Designing a nanobody against a Gemmobacter dihydrodipicolinate reductase

How can a binder cover greasy side chains without stranding the charged groups beside them? That is the problem posed by this site on Gemmobacter dihydrodipicolinate reductase, where strands and loops mix both kinds of chemistry. All structures and binding outcomes here are computer predictions, and none has been measured.

The target, possibly a single domain of the protein: MRIVRHATRPALTALVALLPGAAWAEDRPALSAEAFEALTEGRIMDHFEAGGRYGAEEYLPGRRVIWQDAEGCMTGRWFEAGGLICFVYDGQEGSWCWTYHPDAEGLTARLDGDPAARPILLRPSALPLSCPQESPLS

The starting nanobody: QVQLQESGGGLVQAGGSLRLSCAASGYIFSILMMGWYRQAPGKEREFVAAIFWSGSTRYADSVKGRFTISRDNAKNTVYLQMNSLKPEDTAVYYCAAVSVDDGGVYYWGQGTQVTVSS

Numbering runs sequentially along each chain and follows no antibody scheme. Every swap is in the nanobody, mostly in reach of the target, and falls in one of its binding loops, CDR1 to CDR3. Each mutant is built from and compared with the baseline, the best design so far.

Mutant 1. Problem: CDR1's L32 rests against target F79, C86 and C97, and CDR2's F52 against target A81, L84 and C97. What follows from L to V at position 32 with F to Y at 52? Solution: The predicted effect is strongly negative, and no reliable binding arrangement emerges. One side chain shrinks and the other gains a hydroxyl, but neither can be singled out.

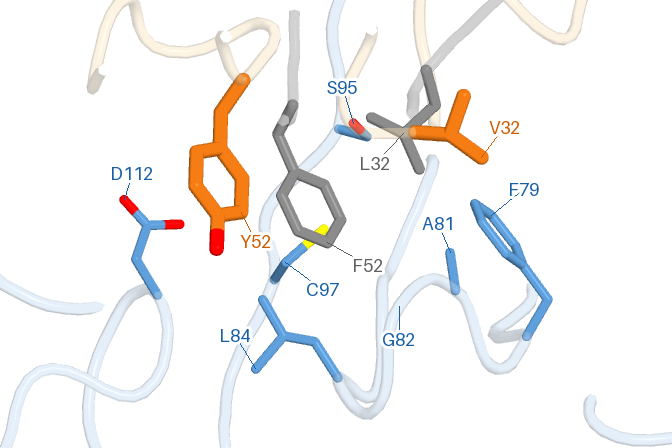
Positions 32 (L to V) and 52 (F to Y) near target F79, A81 and C97, with old side chains gray, new ones orange and target residues blue. Here and below, any dashes link polar atoms that lie close in one sampled model; the text follows the consensus of the predictions, so the two can differ.

Mutant 2. Problem: R58 in CDR2 hydrogen-bonds to the target's G82 backbone and leans on L84. In CDR3, G104 grazes target F79 and E80, while Y106 lies against E80 and hydrogen-bonds to it and the G82 backbone. How do R to I at position 58, G to I at 104 and Y to H at 106 fare? Solution: They badly underperform in silico, leaving the placement uncertain. Isoleucine cannot replace arginine's hydrogen bond, and histidine may not reach tyrosine's partners.

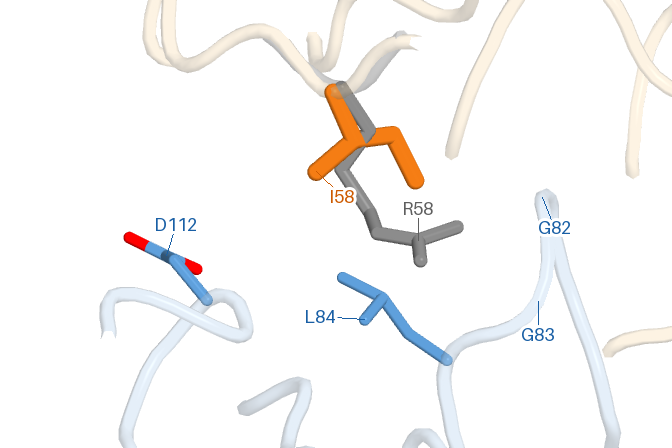
R to I at position 58, overlaid on the baseline pose near target G82 and L84.

Mutant 3. Problem: L32 meets target F79, C86 and C97. What about L to Y at position 32 alone? Solution: This swap is predicted to be very harmful, and no convincing complex forms. The ring is probably too bulky for the space.

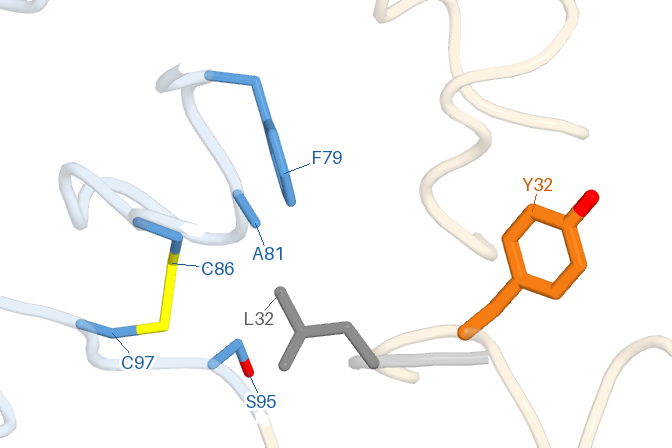
L to Y at position 32, overlaid on the baseline pose near target F79, C86 and C97.

Mutant 4. Problem: L32 covers that same patch, CDR3's G103 skims target R77 and F79, and Y106 bonds to target E80 and G82. What comes of L to I at position 32, G to L at 103 and Y to R at 106? Solution: The mutant falls far behind in silico, with no dependable pose. Arginine could in principle pair with E80, but that possibility does not carry this combination.

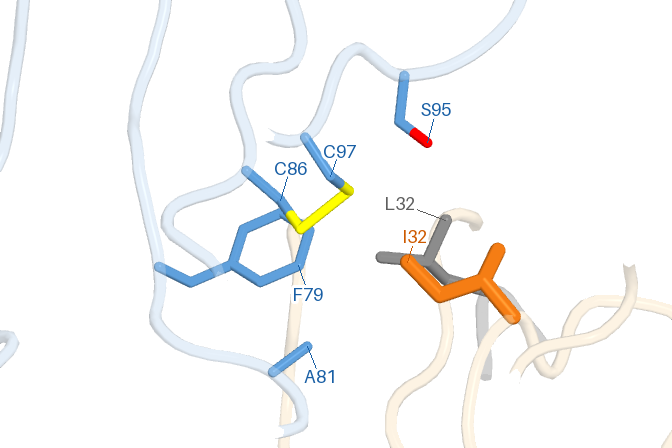
L to I at position 32, beside target F79, C86 and C97.

Mutant 5. Problem: CDR1's M33 brushes target A81 and G82, G103 brushes R77 and F79, and Y106 holds E80 and G82. Consider M to N at position 33, G to E at 103 and Y to Q at 106. What happens? Solution: The predicted effect is sharply negative, and the docking is unresolved. Losing tyrosine's ring and bonds is one plausible cause.

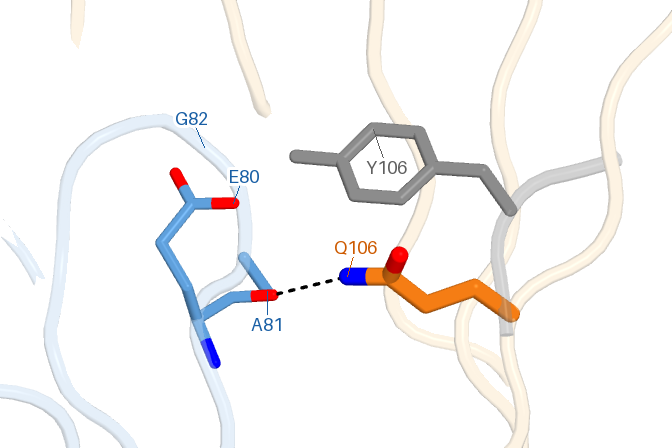
Y to Q at position 106, beside target E80 and G82.

Mutant 6. Problem: CDR2's S56 hydrogen-bonds to target D112. CDR3's V100 touches target F79 and V88, and its backbone bonds to R77. How do S to R at position 56 and V to L at 100 compare? Solution: They underperform severely in silico, without a trustworthy pose. Either larger side chain may crowd a close fit.

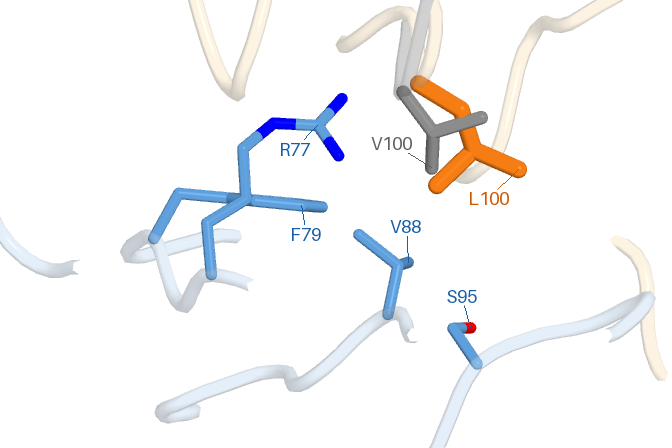
V to L at position 100, near target R77, F79 and V88.

Mutant 7. Problem: L32 and F52 cover the target's nonpolar patch, while CDR3's V105 has no lasting contact. What if L to V at position 32 and F to Y at 52 come with V to E at 105? Solution: The predicted effect is positive, and all three swaps enter the baseline. V32 keeps only F79. Y52 retains the old contacts and hydrogen-bonds to the target's A81 and G82 backbone, and binder W53 now meets target G94. Only E105 distinguishes this from mutant 1, yet it has no steady partner, so contacts do not explain the rescue.

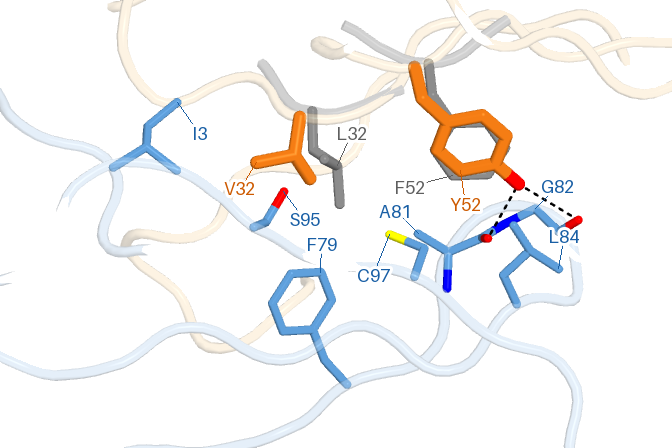
L to V at position 32 and F to Y at 52, near target F79, A81, G82 and C97.

Mutant 8. Problem: CDR1's F29 has no stable contact, S56 touches and bonds to target D112, and Y106 engages target E80 and G82. What do F to L at position 29, S to G at 56 and Y to M at 106 do? Solution: Together they are predicted to be harmful. L29 and M106 hold nothing steadily, and G56 only grazes D112. Binder W53 reaches target W96 and binder S54 bonds to D112, apparently too little compensation for the lost hydrogen bonds.

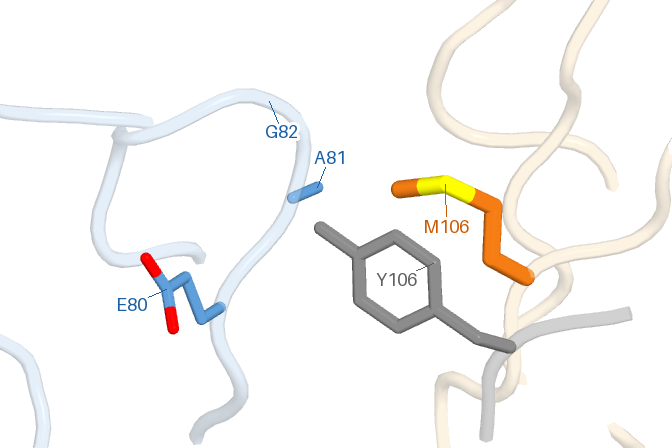
Y to M at position 106, near target E80 and G82.

Mutant 9. Problem: V32 touches target F79, Y52 bonds to the A81 and G82 backbone, and CDR3's V98 sits against target F79 and A81. What results from V to L at position 32, Y to F at 52 and V to I at 98? Solution: This mutant underperforms in silico. L32 regains C86 and C97, and I98 keeps valine's partners, but F52 loses C97 and the backbone bonds, and binder W53 leaves G94. Extra bulk may shift the fit, though no swap is isolated.

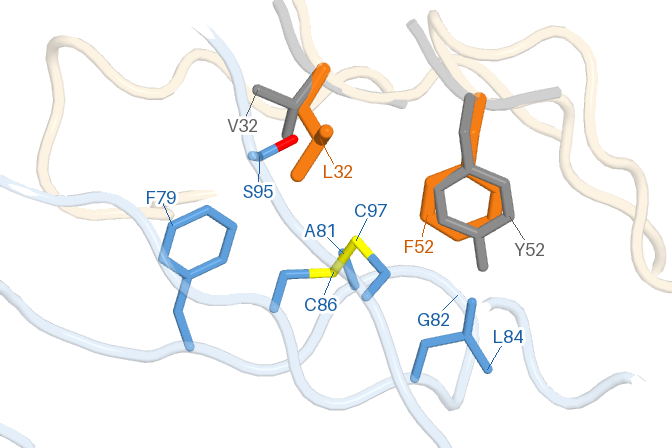
V to L at position 32 and Y to F at 52, near target F79, C86 and C97.

Mutant 10. Problem: Y52's ring covers target A81, L84 and C97, and G104 skims F79 and E80. What of Y to T at position 52 with G to V at 104? Solution: The pair is predicted to be very harmful, with no credible docking. Threonine probably cannot fill the ring's place, and valine may restrict CDR3.

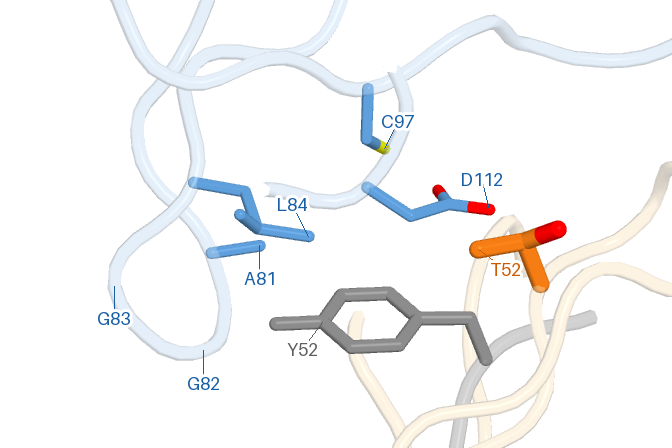
Y to T at position 52, near target A81, L84 and C97.

Mutant 11. Problem: CDR1's S30 has no steady target partner. Does S to G at position 30 matter? Solution: It is predicted to be harmless but no real help, so the baseline stays. Glycine also lacks a partner, suggesting that this side chain contributes little.

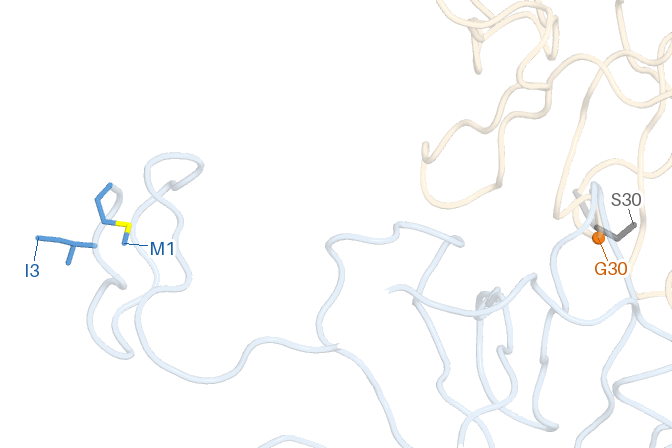
S to G at position 30, with target M1 and I3.

Mutant 12. Problem: S56 bonds to target D112, and Y106 to target E80 and G82. How do S to T at position 56 and Y to I at 106 perform? Solution: The predicted effect is heavily negative, and no pose is secure. Threonine keeps a hydroxyl while isoleucine has none, making position 106 the likelier, though unproven, cause.

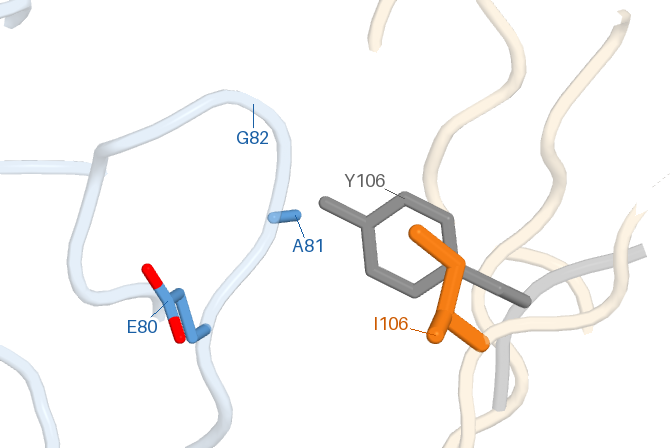
Y to I at position 106, beside target E80 and G82.

Mutant 13. Problem: G104 only brushes target F79 and E80. What does G to W at position 104 bring? Solution: It underperforms in silico, although tryptophan settles against target R77 and F79. Added contact may not repay the loss of glycine's flexibility.

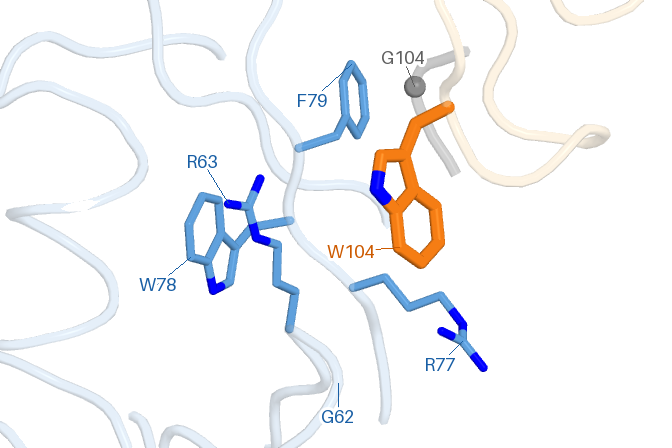
G to W at position 104, near target R77 and F79.

Mutant 14. Problem: S56 bonds to target D112, CDR3's D101 has no lasting contact, and Y106 bonds to target E80 and G82. What about S to W at position 56, D to H at 101 and Y to W at 106? Solution: The set is predicted to be highly harmful, leaving the complex ill defined. Either tryptophan could be too large for the polar contacts it replaces.

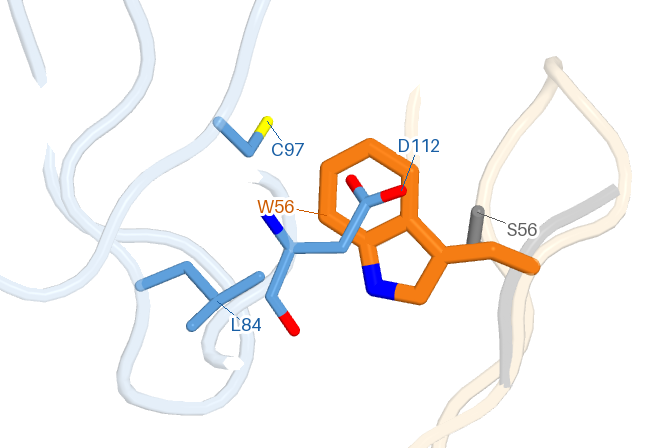
S to W at position 56, overlaid on the baseline pose near target L84 and D112.

Mutant 15. Problem: S56 touches and hydrogen-bonds to target D112. What happens with just S to Y at position 56? Solution: The predicted effect is negative. Tyrosine still touches D112 but bonds to its backbone, and binder W53 loses target G94. Serine's short reach seems better matched to the aspartate.

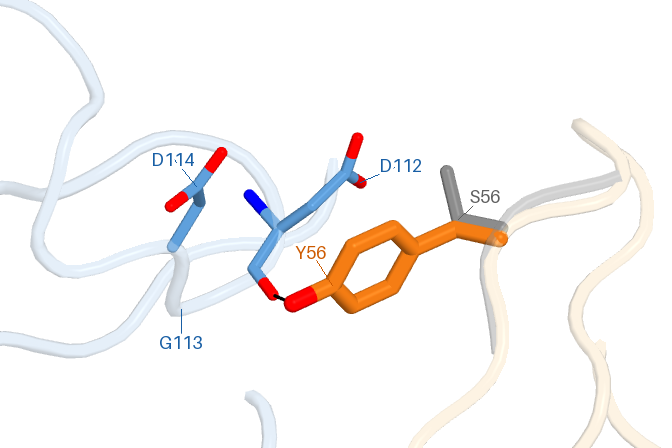
S to Y at position 56, beside target D112 and G113.

Mutant 16. Problem: Y52 bonds to the target's A81 and G82 backbone, and G103 skims R77 and F79. How do Y to F at position 52 and G to D at 103 fare? Solution: They outperform the baseline in silico, and both are carried forward. F52 keeps A81, L84 and C97 without the hydrogen bonds, which therefore seem dispensable. D103 still only grazes R77 and F79. Attraction to the arginine may help, but the credit cannot be divided.

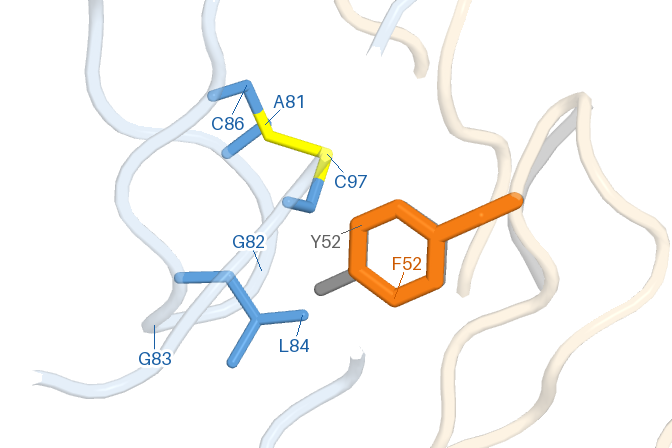
Y to F at position 52, near target A81, L84 and C97.

Mutant 17. Problem: CDR2's W53 now makes only glancing contact with target G94. What does W to S at position 53 do? Solution: It is predicted to be very helpful and joins the baseline. Serine merely brushes target S95, so its own contacts explain little. Removing the large ring may let the nanobody seat better: in this design, D103 forms a salt bridge with target R77, and binder M33 and framework F47 rest on target A81 and G82, respectively.

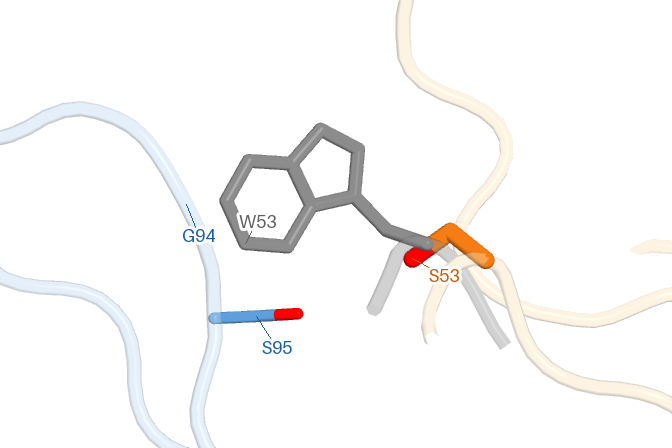
W to S at position 53, near target G94 and S95.

Mutant 17 is the best design overall, far outperforming the start in silico with a confidently modelled interface. It carries V32, S53, D103 and E105, with position 52 back at F.

The final sequence: QVQLQESGGGLVQAGGSLRLSCAASGYIFSIVMMGWYRQAPGKEREFVAAIFSSGSTRYADSVKGRFTISRDNAKNTVYLQMNSLKPEDTAVYYCAAVSVDDDGEYYWGQGTQVTVSS

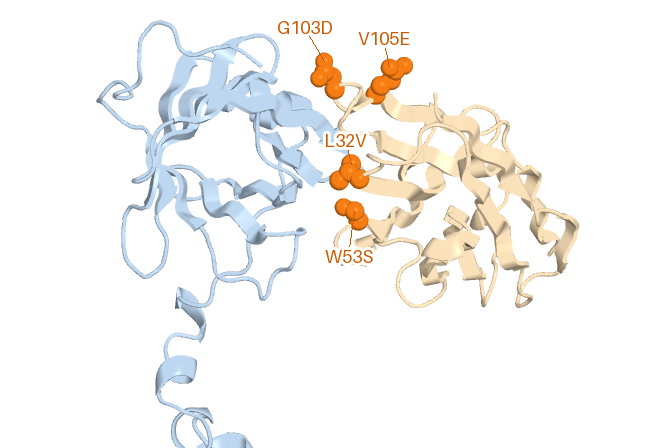
The whole final complex, with the target pale blue, the nanobody pale orange and side chains that differ from the start as orange spheres.

What does this target want? The predictions favor compact nonpolar side chains around its F79, supplied by binder V32, V98 and V100, and an aromatic ring at binder position 52 over target A81, L84 and C97. Around that core they favor matched polar partners: binder S56 for target D112, R58 for the G82 backbone, Y106 for E80 and G82, D103 for R77, and the V100 backbone for R77 too. A small residue at position 53 is strongly favored, and glutamate at 105 helps in the one comparison that isolates it, for reasons the contacts leave open.

The predictions argue against large rings at binder positions 32, 53, 56 and 104. Every mutant that replaces Y106 also underperforms, although that swap is never tested alone. More contact is not always better here, and the largest predicted step forward comes from making a side chain smaller.